Fitting a nanobody to an AIG2-like protein

How do you hold on to a surface made largely of beta strands, where greasy and aromatic side chains lie among polar and charged ones? A binder has to cover the first kind without stranding the second. That is the problem posed by our target, an AIG2-like family protein from Thermoproteaceae. Every structure and effect I describe is a computational prediction of the interface, not a measurement.

The target sequence is: MYGLSYFYWFIYGTNLDLPAVLGKLVGLGYEIGRATYRGGLVHLEPLPDGSAAKRVYEDGVVQIFADLNKGALGVYAESYNLVNRGVADLSRALAELSAPEPPRAELHISFGFSGNDCRSEKLVLAGEDFVKTGLVLVSGKPQGGEGIYILITPAGDGRYITYIVIGGGWQYTISRLKRAGDLINSLLALFNCK

The starting nanobody is: QVQLQESGGGLVQAGGSLRLSCAASGRGFFNLTMGWFRQAPGKEREFVAAITPYPRDTKYVDSVKGRFTISRDNSKNTVYLEMNSLKPEDTAVYYCGARKGPSLSYLEPKYMAYWGQGTQVTVSS

Modelled complex:
């Protein structure tokens, strides 16, 4: 498994007081960009990596990205432990500002892996040879509703790329972050054949 | 760390076509929103087009809509810009840029984490 990333979005759908949030994140050890009000709108000058805030831990980096058009803040990290630290940090900053729990959250997980598809089949369609491999899984209504979308596509030489999108209310999404390892392991098992 | 390298620029007559390529090396191309940007002499670098890794969504600056098409091939770690009906005002150095995550928000150059070295496109009248 390689290129693992987690992107956990706090989605308010309204204007964020980004300058205030960044101020709280400095107190938690984050390096921050510059956010100011101009004409009643937030203006962001990000860090050189495009993030609004980042914190270096011993085992990696937590980055926080702003999507002001969606009223959203996204925690990005390349491990389960780091994304959970970032989510906890951002949750604390928002709680100190008396912000409500976000009405929506989205979790994006992606990674590459090598494996053998247990359900692979050969097909002939219109005289052309195909190999049926990879998968698409849908639970609920992941696009704008509450659910899970999973896409596993071949990348050549027995490699696959996986995208997982989980979206819903805060409790739906955070509970699935806690169990993300189980979901990932279950998916990998479908590609572990002799 | 991702390294980006553009190619496919050159001199073309107005109304002509070019295809730019941006090859990525390193791991994690499939996690990046990829974009094309351009910088004309004496001007600031500006957004042209972007494509997300998942879902495969696109965005264009208004001046290129219907003329330019962005696409990507994750198996080749490459993003493309097909430029048709080229105009002299399209003359610029074209840069490939990238940021983490599937977002079409904040596509200004300052939000990009990775850059290529650029390729010159010159459109003669």

Numbering runs sequentially along each chain. Swaps are always in the binder, and each variant is compared with the current lead.

We begin by altering the binder with Y54L, R99L and Y111L. Its predicted grip is loosened greatly. In the starting design, Y54 in CDR2 lies against target Y149, L151, Y163 and V165, while in CDR3, R99 grazes target F65 and Y111 rests on target P46. The variant cannot be placed reliably, so I can't apportion the blame.

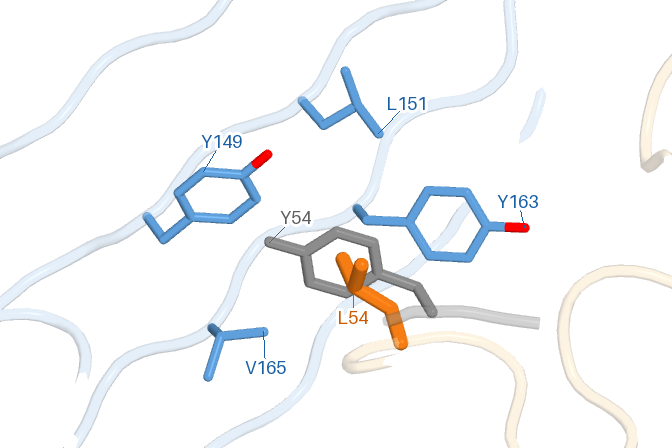
Y54L beside target Y149, L151, Y163 and V165, with the old side chain gray, the new one orange and target residues blue. Dashes in these pictures mark polar contacts in a single prediction; the text follows the consensus of the predictions, so the two can differ.

The M112F variant shows better predicted binding and becomes the current lead. This CDR3 methionine only brushes target P48, and the phenylalanine makes no lasting contact. Binder S105 gains a backbone hydrogen bond to target N69, so the benefit may be indirect, through the loop's shape.

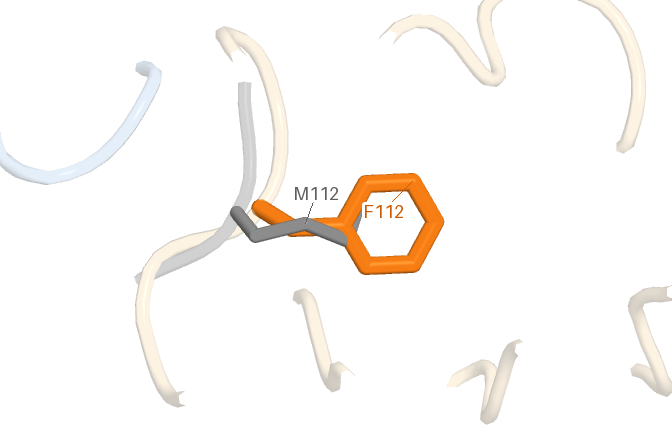
M112F, with no target residue near enough to be drawn.

Next come P55R, G101A and Y106G, which I'd call a predicted loser for binding. R55 in CDR2 hardly reaches target Q143, and A101 in CDR3 settles on target F65. Removing the ring at 106 gives up packing on target D67, while binder Y54 loses target L151. Those losses may outweigh the gains.

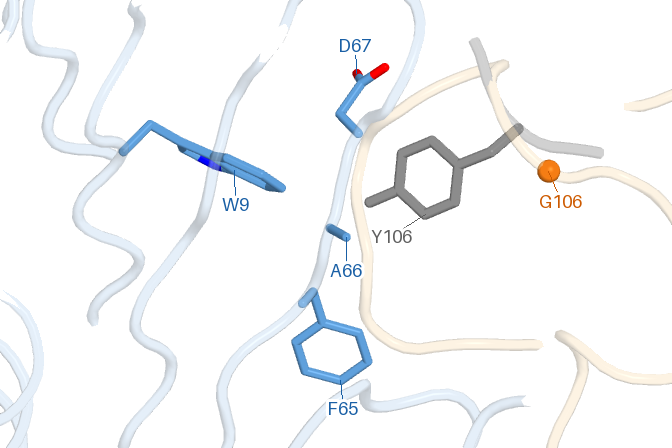
Y106G with target W9, F65, A66 and D67.

G101A with Y111F leaves the nanobody a stronger binder in the model, and we carry both forward. Where glycine just grazed target F7, alanine's methyl group meets target F65. Binder F111 keeps target P46 and adds L44, and binder P102 now reaches target W9. Both swaps plausibly suit these nonpolar neighbors, though neither is tested alone.

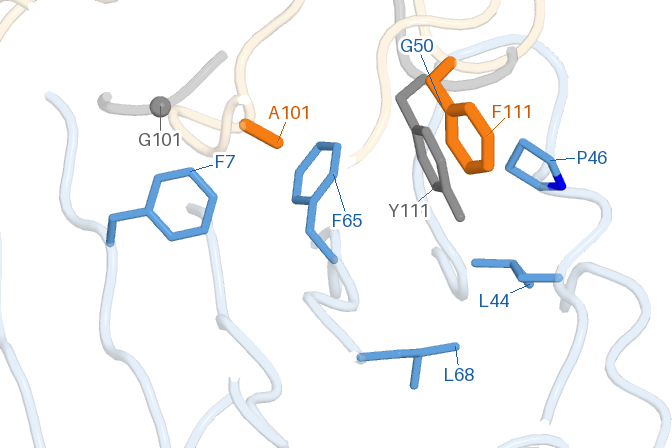
Y111F and G101A among target F7, L44, P46, F65 and L68.

For the P55L and K110A variant, the modelled interface binds far worse. Shortening K110 in CDR3 removes a salt bridge to target E45. L55 only skims target Y149, and its neighbor Y54 loses target Y149, L151 and V165. Perhaps leucine and tyrosine get in each other's way.

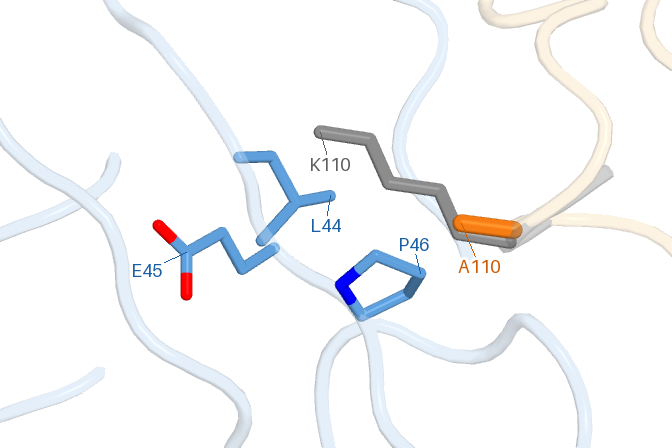
K110A beside target L44, E45 and P46.

Now the binder is altered by Y54K, S105L and F111L. Its computed grip is loosened sharply, and no dependable pose emerges. The swaps put a charge where Y54 met a hydrophobic patch, remove the hydroxyl with which S105 can bond to target D67 and N69, and take the ring away from target L44 and P46. Any of these could matter.

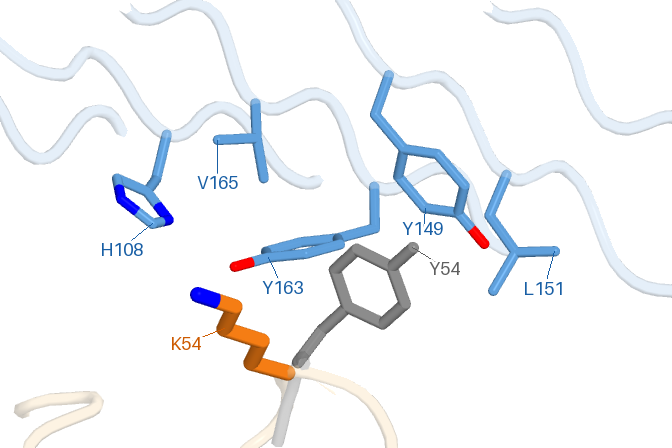
Y54K with target H108, Y149, L151, Y163 and V165.

The S105N variant shows essentially unchanged predicted binding, so serine stays. Asparagine makes the same hydrogen bonds to target D67 and N69, which suggests that either small polar side chain serves this part of CDR3.

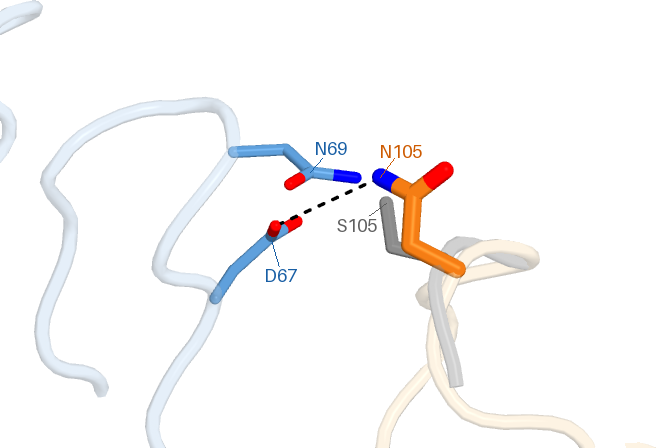
S105N beside target D67 and N69.

Take Y54V with S103K, which I'd call a heavy loser for predicted binding. Valine keeps target Y149 and Y163 but lets go of L151 and V165. In CDR3, lysine trades serine's hydrogen bond to target D67 for packing on D67 and W9, and brings its charge near target K70, where repulsion seems likely.

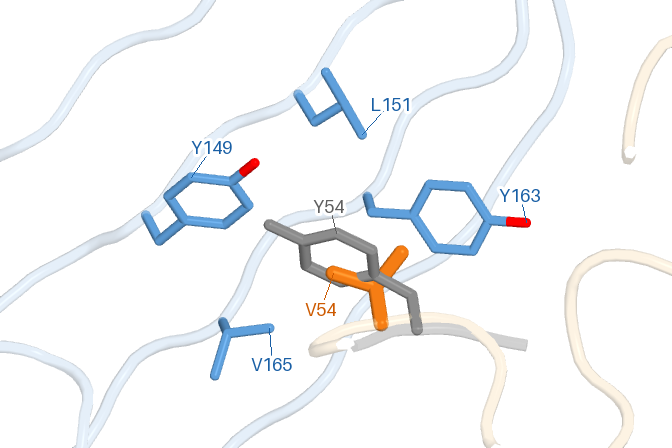
Y54V with target Y149, L151, Y163 and V165.

F30I with P53I leaves us an expected much weaker binder. F30 in CDR1 spans target Y2, G3, S110, F111, G112, I161 and Y163, and its backbone bonds to Y163. Isoleucine retains only S110, F111 and I161, while I53 in CDR2 loses proline's light touch on target Y163. A branched side chain probably covers less of this site than a flat ring.

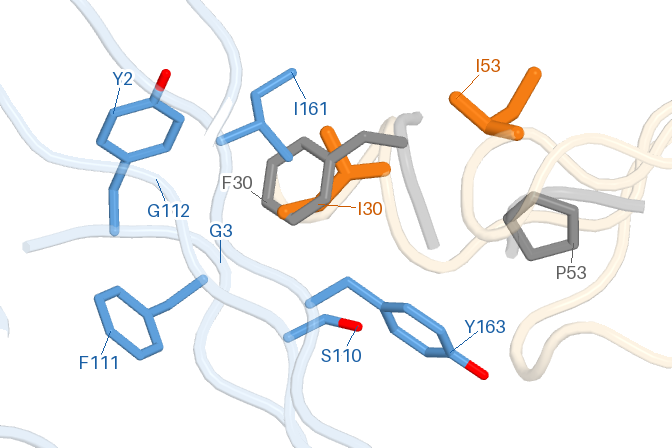
F30I and P53I with target Y2, G3, S110, F111, G112, I161 and Y163.

For the F30W and F111Y variant, the interface is predicted to bind far worse, with no trustworthy pose. Tyrosine at binder position 111 restores what earlier designs tolerated beside target P46, so I suspect that tryptophan is too bulky for the site F30 fills.

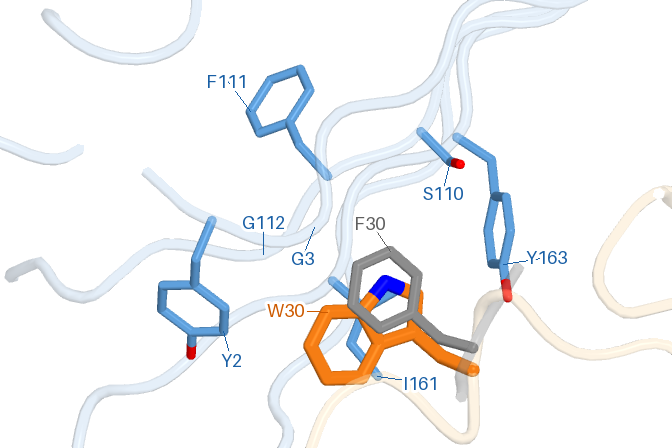
F30W with target Y2, G3, S110, F111, G112, I161 and Y163.

The binder is next altered by R27H, F30L and Y54D. Its modelled grip is much loosened. Position 27 in CDR1 has no stable contact either way. Leucine at 30 holds only target Y2 and I161, and aspartate at 54 only target Y163. Both cover less than the rings did, and a carboxylate is probably unwelcome on that hydrophobic patch.

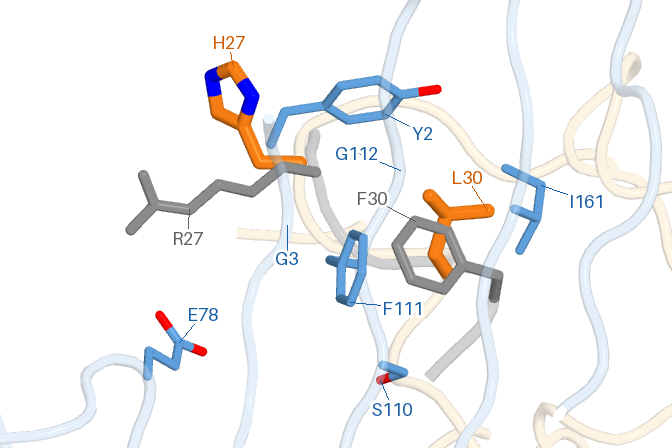
F30L and R27H with target Y2, G3, S110, F111, G112 and I161.

The Y54G and P55L variant shows better predicted binding and takes over as the current lead. Glycine merely brushes target L151 and Y163, but L55 now packs on target Y149, which proline did not. Binder P102 gains target H108 and S103 gains target W9, although F30 loses target G112 and Y163. Recall that L55 fared badly in a variant that kept Y54. My inference is that glycine gives the loop room or flexibility to seat the leucine.

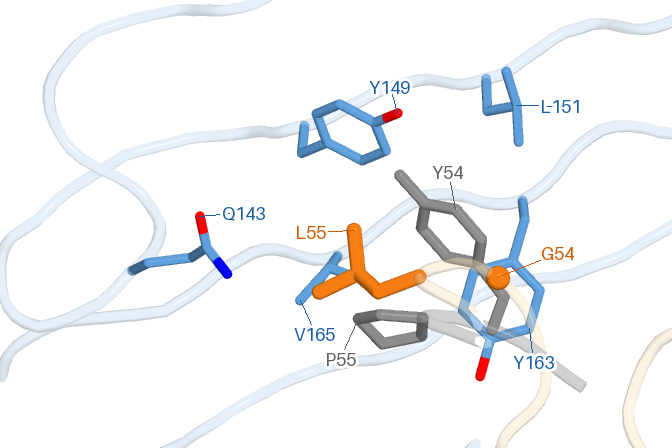
Y54G and P55L with target Q143, Y149, L151, Y163 and V165.

Then there are K100G and A113P, both in CDR3, which I'd call a major loser for computed binding. K100 hydrogen-bonds to target Q63 and lies along F65 and Y76, while A113 touches target D49. The variant has no credible pose. Losing the long side chain could be responsible, as could proline's constraint on the backbone.

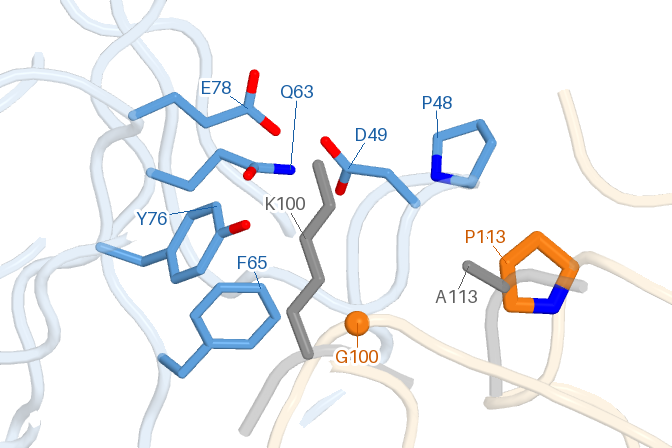
K100G and A113P with target P48, D49, Q63, F65, Y76 and E78.

K100H with S103Y leaves the nanobody a far weaker binder by prediction. Histidine keeps target F65 and Y76 but bonds to Y76 instead of Q63. Tyrosine at 103 still meets target W9 but loses the hydrogen bond to D67. Since packing largely survives at both positions, the particular polar partners may be what counts.

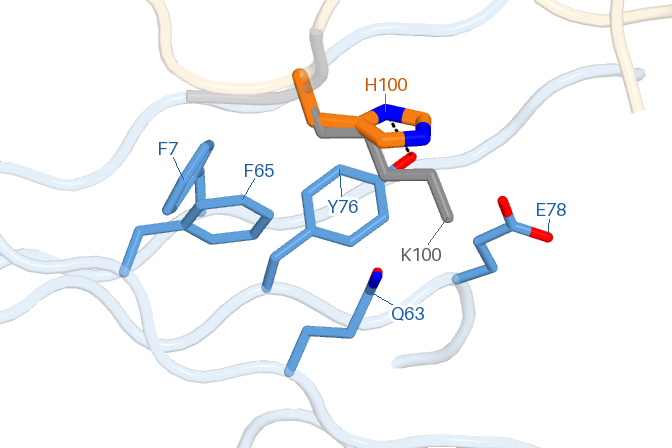
K100H with target F7, Q63, F65, Y76 and E78.

For the R56G, Y106N and K110A variant, the interface is predicted to bind better, and all three are kept. Position 56 in CDR2 has no steady contact before or after. N106 exchanges tyrosine's packing on target A66 and L68 for a hydrogen bond to the L68 backbone. A110 stays on target P46 but gives up the E45 salt bridge and a bond to the L44 backbone, so those appear dispensable here. The new hydrogen bond may help, but the contacts don't fully explain the gain.

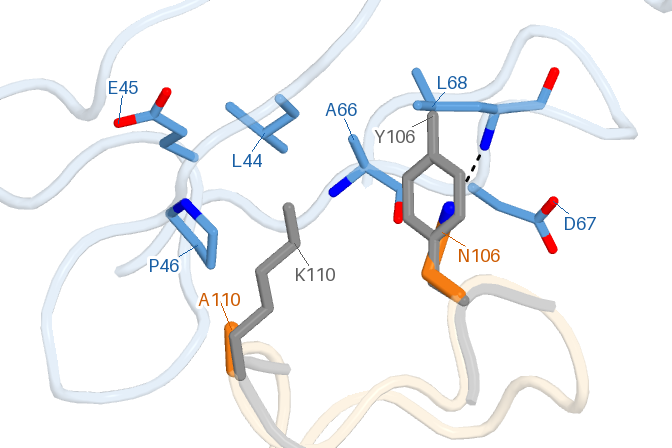
K110A and Y106N with target L44, E45, P46, A66, D67 and L68.

That variant is the best overall, with a confidently modelled interface and far better predicted binding than the start. It carries Y54G, P55L, R56G, G101A, Y106N, K110A, Y111F and M112F.

Its sequence is: QVQLQESGGGLVQAGGSLRLSCAASGRGFFNLTMGWFRQAPGKEREFVAAITPGLGDTKYVDSVKGRFTISRDNSKNTVYLEMNSLKPEDTAVYYCGARKAPSLSNLEPAFFAYWGQGTQVTVSS

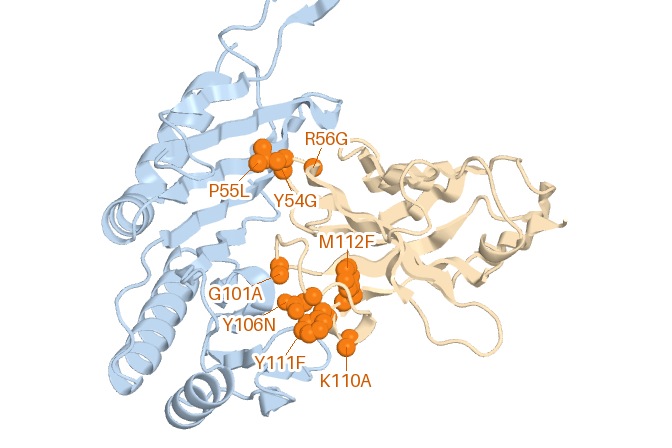
The final complex, with the target pale blue, the binder pale orange and side chains that differ from the start as orange spheres.

So what does this target want? Remembering that most swaps came in groups, the predictions favor phenylalanine at binder position 30, spread across target Y2, G3, S110 to G112 and I161. In CDR2 they favor P53 on target Y163, and glycine at 54 paired with leucine at 55 on target Y149.

In CDR3 they favor K100 reaching target Q63, compact A101 and P102 against the target's aromatic F7, W9 and F65, and binder F111 on target L44 and P46. Small polar residues at 103, 105 and 106 suit the hydrogen-bonding edge from target D67 to N69. Phenylalanine at 112 is favored too, without steady contact.

The predictions argue against larger or aliphatic replacements for F30, bulky residues at 103, and giving up K100. They also discourage replacing Y54 with an aliphatic or charged residue while P55 remains, so treat those neighboring positions as a pair.